An isoleucine in a loop of cytochrome c from a Chitinophagaceae bacterium lies at the centre of the site studied here. In the starting model, a nanobody (VHH) meets it with side chains from CDR1 and CDR3. Structures and binding outcomes throughout are computed predictions, not laboratory measurements.

Target sequence: MRFFYSIAISVVMISCNNSSGKQAGNKINPNIDAAGLYSMHCASCHKCDIDFTGPSLKGAADRWKDPELMYEFIRNPISVIQKDSYAAELQKKYKTVMIPSMLSREEIDAVLDYCNNQ

Starting nanobody sequence: EVQLVESGGGLVQPGGSLRLSCAASGRTDSVLYMGWYRQAPGKGRELVAGISVSSGYTGYADSVKGRFTISRDNAKNTLYLQMNSLRPEDTAVYYCAFYARVTVGDGYEVKIYWGQGTLVTVSS

The predicted pose of the binder on its target:
């Protein structure tokens, strides 16, 4: 009887996530009143689809090179203006100080999704 | 014009509490938003808590949620920050800030008025 050497070649298929591309879109919490948050926090200075006292909010996330700076800017504009050239350009262009909106990340995502669909 | 005077800072041990006050005087009828900022040595000024005048909506930095409470007394034109469960990383100069609408030509801008700051030191 011949002994067969079974060489089990375990092909570990390492699924590499390509992080050079855009991440999958954020889930939107349907229990968040995005229109209400927009009206309460944003509408006095922003329109969704056109520039006003501040820039239009439609497409705003795509205008930030680093999305994390966008979240920080909305919550604490003064801090980001001191360290980010895009934020500093916005303040120079619109010539006013943005009022902080201390919304959660989830709430910010909901407002921006709302404005993207207007 | 708005003048802001902070008080209530001091030296406190970790786990202790302080209550900051900000007395406002002058033209407060154009104020849109009020906040407490802090600045640790060598760092930028950080917004830790804020309140909207029109909606009463309050917000907090993640580092202080559940420990700090912002409130106001409209009759006294006073803004408060109750700081509980204080930590050494809360050590900073704390500033009161009022965001006000200011007429400029045919439009208006939002201007920030600052207090002088009050030092909070959390150390054992």

Numbering is sequential along each chain, with no antibody scheme applied. That isoleucine is target I99, flanked by V97 and P100. The nanobody's CDR2 covers target M40 and H41, while its framework reaches target I78, P100 and M102. All substitutions are in the nanobody, and each variant is built on and compared with the baseline, the best design so far.

Y33N replaces a CDR1 tyrosine that rests against target I99 and P100. The variant is predicted to bind worse. Asparagine keeps I99 but loses P100, and the pose shifts. Aromatic rings stack well on proline, which a short amide probably cannot imitate.

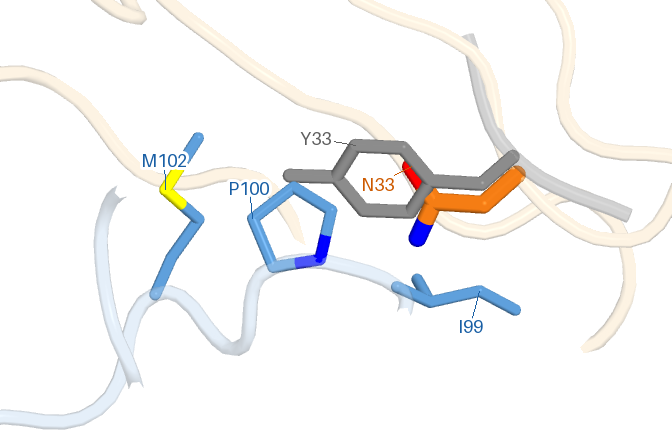
Y33N near target I99, P100 and M102, with the old side chain gray, the new one orange and target residues blue. Each close-up shows one of several predicted models, with close polar atoms joined by dashes; the text counts only contacts that most of the models share.

V110D changes a CDR3 valine that packs against target I99 and hydrogen-bonds through its backbone to target T96. Predicted binding is much weaker. The complex cannot be modelled reliably, plausibly because burying a carboxylate against isoleucine is costly.

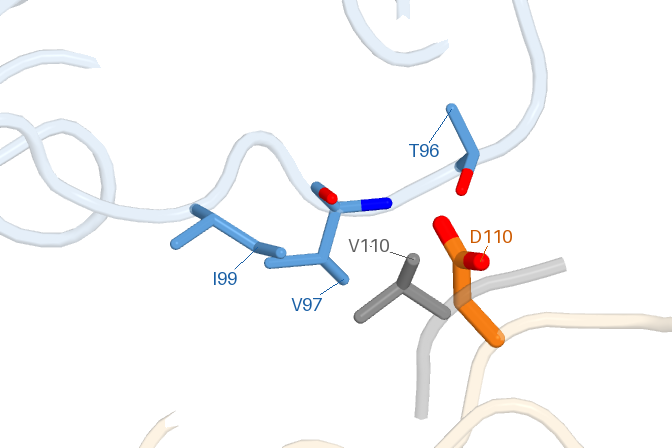
V110D overlaid on the baseline pose, with target T96, V97 and I99.

In CDR2, Y57S removes a ring that covers target M40 and H41. This is predicted to be harmful. Serine makes no lasting contact, apparently leaving that patch underfilled, and a new contact between nanobody E109 and target K95 does not compensate.

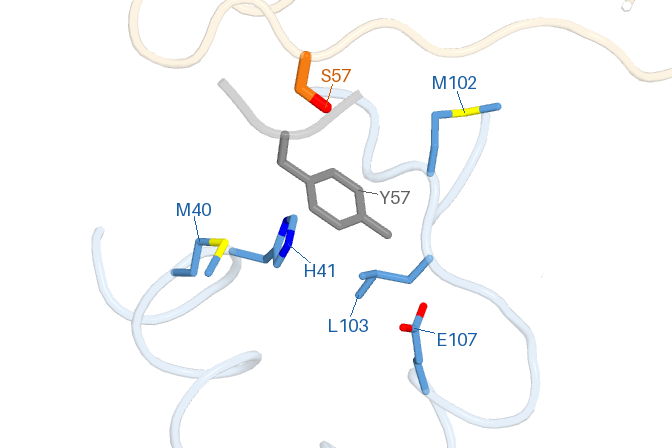
Y57S with target M40, H41 and M102.

E109R and I112L alter CDR3 together. The glutamate only grazes target K95 and T96, while the isoleucine contacts target I78 and V97. The pair gives a predicted gain and becomes the baseline. Arginine lies along K95 and T96 and hydrogen-bonds to the K95 backbone, while leucine retains only I78. Arginine's reach may help, but the two effects cannot be separated.

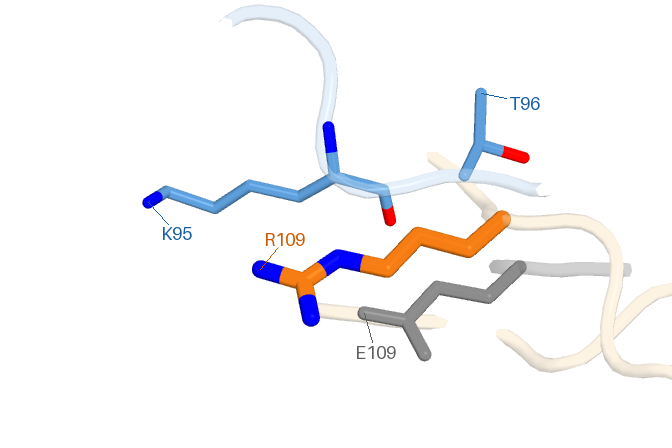
E109R with target K95 and T96.

Y57L and V110F exchange the tyrosine over target M40 and H41 and the valine against target I99, whose backbone now bonds to both target T96 and V97. Together they are predicted to destabilize the complex severely. No dependable pose emerges. Phenylalanine may be too large for the valine's space, although the lost tyrosine could also contribute.

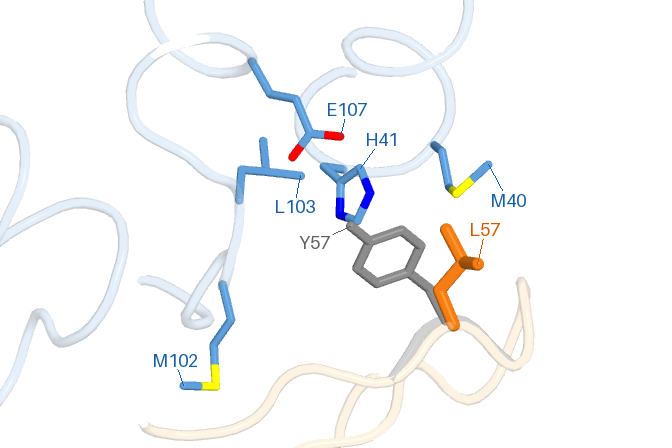
Y57L overlaid on the baseline pose, with target M40, H41 and M102.

R109W and V110T modify the adjacent CDR3 residues that run along target K95 to V97 and touch I99. Predicted binding is weaker. Threonine, shaped much like valine, preserves its contacts, whereas tryptophan touches only K95, without the hydrogen bond. That loss or the new hydroxyl near I99 could be responsible.

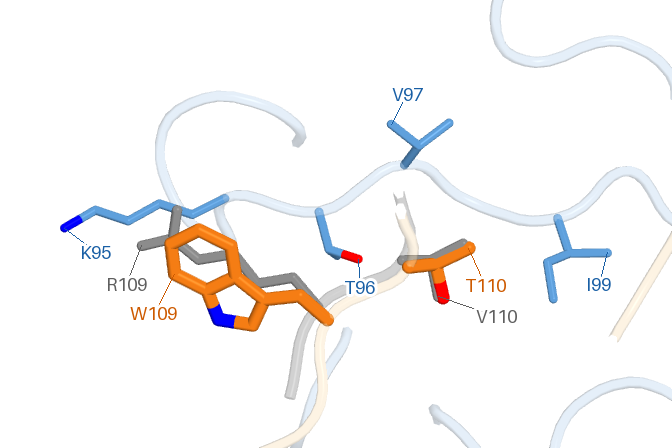
V110T and R109W with target K95, T96, V97 and I99.

S55I and R109Q replace a CDR2 serine touching target M40 and the arginine on target K95 and T96. The combination is predicted to be harmless, with no gain, so the baseline stays. Glutamine reproduces the arginine's contacts, suggesting that a positive charge is unnecessary. Isoleucine takes over the M40 contact, while nanobody Y57 loses M40 and L112 gains target V97.

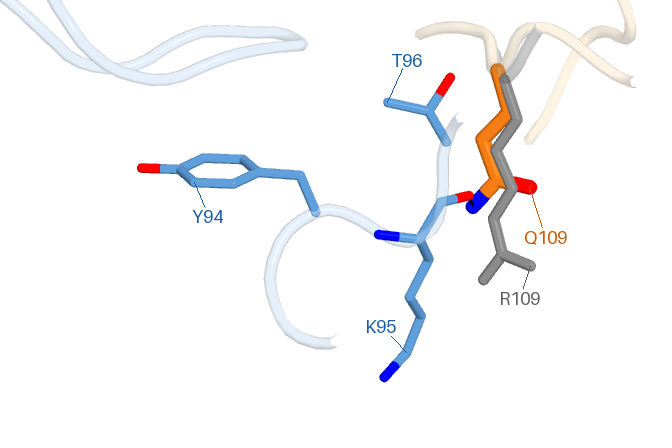
R109Q with target Y94, K95 and T96.

R109W is next paired with L112Y, changing the arginine bonded to target K95 and the leucine against target I78. The result is a large predicted loss, and the binder has no well-defined placement. Since R109W still allowed a pose earlier, crowding by the tyrosine is a reasonable but unproven explanation.

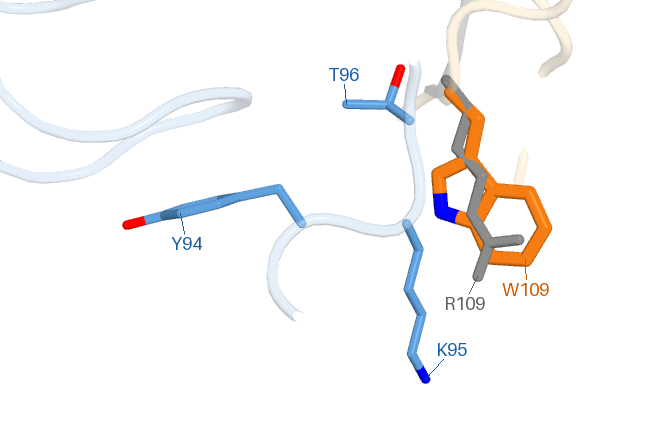
R109W with target Y94, K95 and T96.

Y108H and K111E change a CDR3 tyrosine hydrogen-bonded to the backbone of target S44 and a lysine with no persistent target contact. This variant is predicted to bind better, and both substitutions are carried forward. Histidine settles against target T53, glutamate remains out of contact, and nanobody L112 picks up target V97. The smaller ring may fit better, though an indirect effect of the charge reversal is also possible.

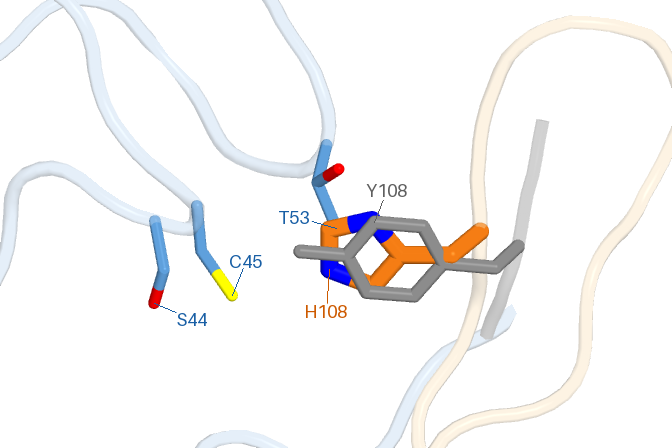
Y108H with target S44, C45 and T53.

V110L adds one carbon to the residue that packs on target I99 and bonds to target T96 and V97. It is predicted to be very harmful. Leucine keeps I99 and T96 but loses the backbone pairing with V97, and a new salt bridge from nanobody D62 to target R75 does not offset the change. Valine's compact, beta-branched shape likely lets the two backbones lie close together.

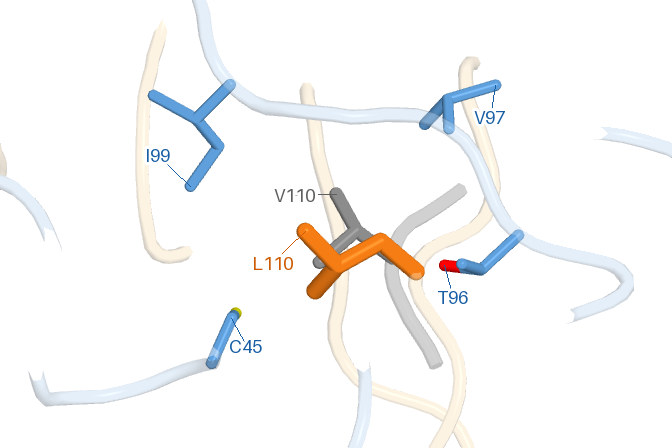
V110L with target C45, T96, V97 and I99.

Y33V puts a small hydrophobic residue in place of the ring on target I99 and P100. Predicted binding is far weaker. Like asparagine, valine reaches only I99, which suggests that this position needs enough size to span both residues.

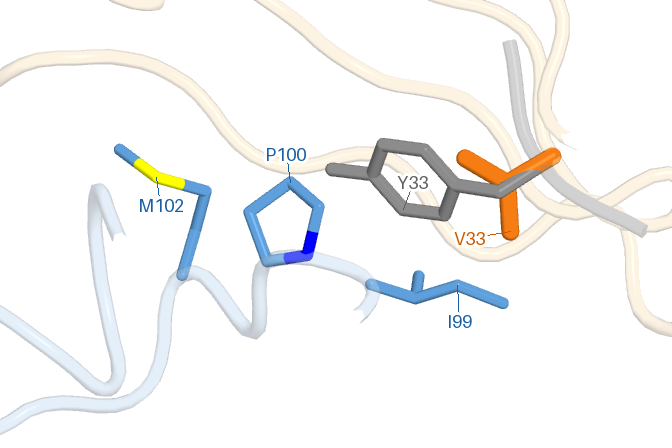
Y33V with target I99, P100 and M102.

Combining Y33V with Y57N removes both that ring and the one over target M40 and H41. The variant is predicted to bind much worse. Valine again misses P100, and asparagine only brushes M40. Because Y33V alone gives a large predicted loss, the share due to Y57N is unclear.

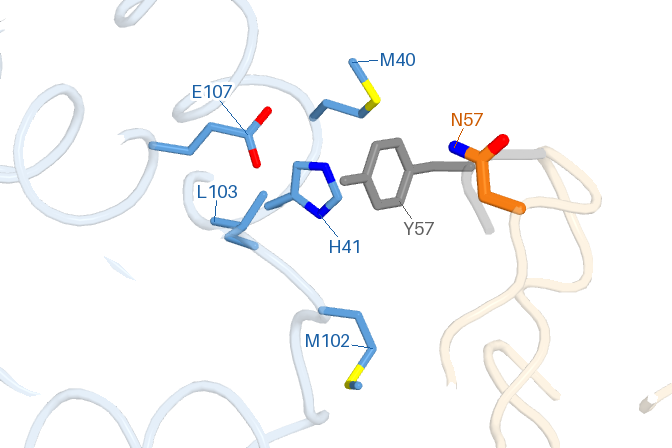
Y57N with target M40, H41 and M102.

S55L and Y57Q replace the CDR2 serine on target M40 and the tyrosine on M40 and H41. Predicted binding is essentially unchanged, and the baseline is retained. Leucine now covers both residues, while glutamine only skims H41. Nanobody L47 and W114 lose target M102 and I78, respectively. The leucine seems to assume the tyrosine's role, implying that either position can cover this patch.

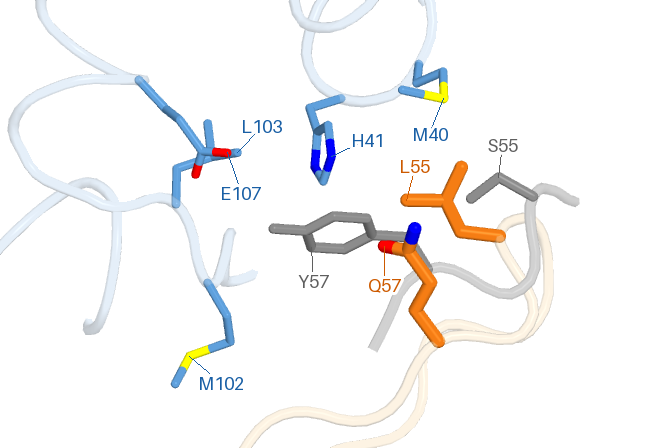
Y57Q and S55L with target M40, H41 and M102.

H108D and V110F change the histidine on target T53 and the valine beside target T96, V97 and I99. A large predicted loss follows, with no credible pose. The same happens in the earlier variant containing V110F, which points to excess bulk without clearing the aspartate.

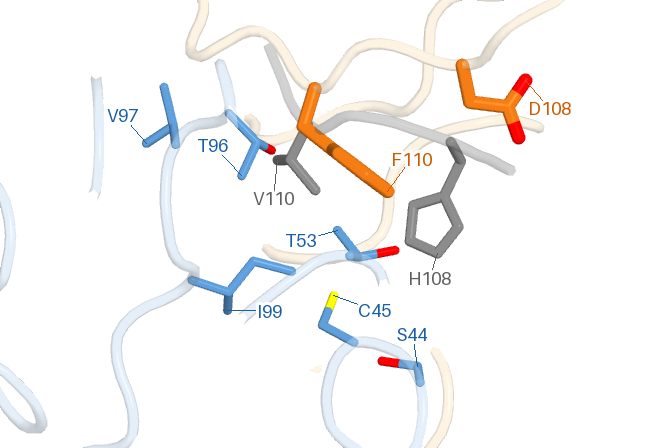
V110F and H108D overlaid on the baseline pose, with target S44, T53, V97 and I99.

Y57F removes the hydroxyl from the ring over target M40 and H41, while Y99T replaces a CDR3 tyrosine spanning target V97, I99 and P100. The pair is predicted to destabilize the complex greatly. The binding mode becomes uncertain. Losing the broad aromatic cover of the central loop is the likelier cause, though neither substitution is tested alone.

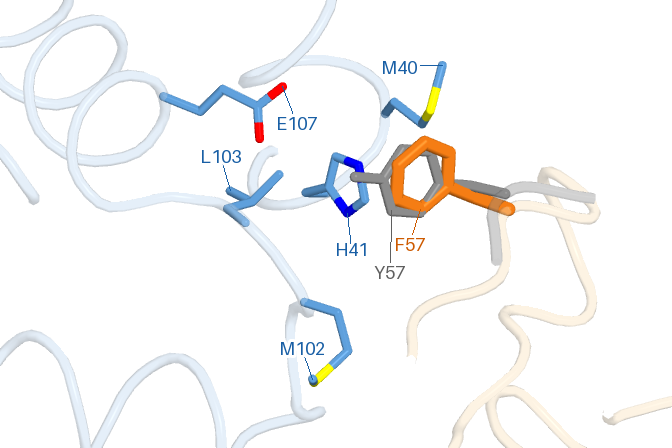
Y57F with target M40, H41 and M102.

L32M replaces a CDR1 leucine in contact with target I99. It is predicted to be helpful and enters the baseline. Methionine touches the same residue, so the contacts do not explain the gain, although its flexible chain may fit more closely.

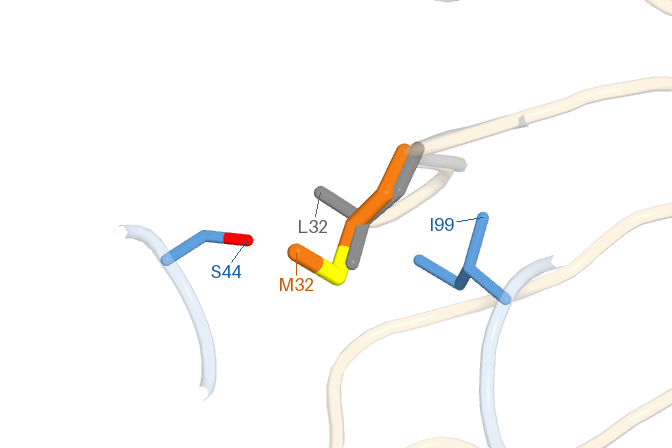
L32M with target S44 and I99.

G59Y adds a ring to a CDR2 glycine that scarcely reaches target M102. Predicted binding is much weaker. Tyrosine packs against M102 and nanobody H108 gains target F52, but nanobody L47, Y57 and W114 lose target M102, M40 and I78, respectively. The added bulk probably displaces established packing.

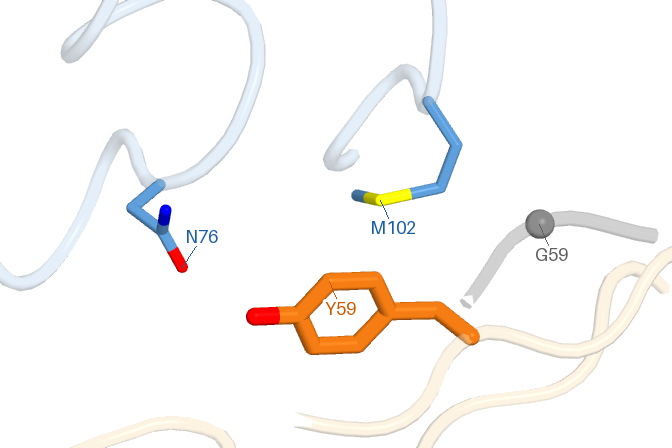
G59Y with target N76 and M102.

The best design overall carries L32M, Y108H, E109R, K111E and I112L. It is predicted to bind far better than the starting nanobody, with a confidently modelled interface. In this model, nanobody H108 hydrogen-bonds to the target S44 backbone and, through its own backbone, to target T53. Nanobody R109 packs along target K95 and T96 without its earlier hydrogen bond.

Final nanobody sequence: EVQLVESGGGLVQPGGSLRLSCAASGRTDSVMYMGWYRQAPGKGRELVAGISVSSGYTGYADSVKGRFTISRDNAKNTLYLQMNSLRPEDTAVYYCAFYARVTVGDGHRVELYWGQGTLVTVSS

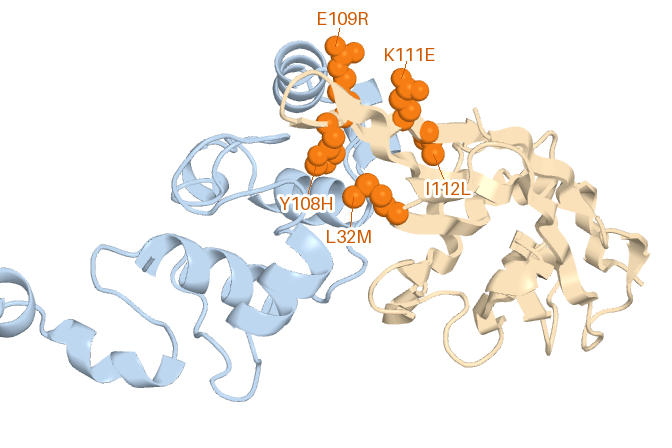
The final complex, with the target pale blue, the nanobody pale orange and side chains that differ from the start as orange spheres.

The predictions favor a binder that surrounds target V97, I99 and P100 with well-fitted nonpolar side chains. On the nanobody, this means methionine at 32, tyrosine at 33 and probably at 99, and valine at 110, whose backbone bonds to target T96 and V97. Target M40 and H41 need cover from a sizeable side chain, either Y57 or apparently a leucine at 55. Nanobody Y37, L112 and W114 supply hydrophobic contact with target I78, and L47 does so with target P100 and M102.

Along CDR3, the models favor a long polar residue at 109, arginine or glutamine, and histidine at 108, which is tested only alongside glutamate at 111. They disfavor charge or extra bulk at 110, small residues at 33, shrinking 57 without replacement cover, and a large ring at 59. Bulky aromatics at 109 and 112 also fare poorly, although that evidence comes only from paired substitutions.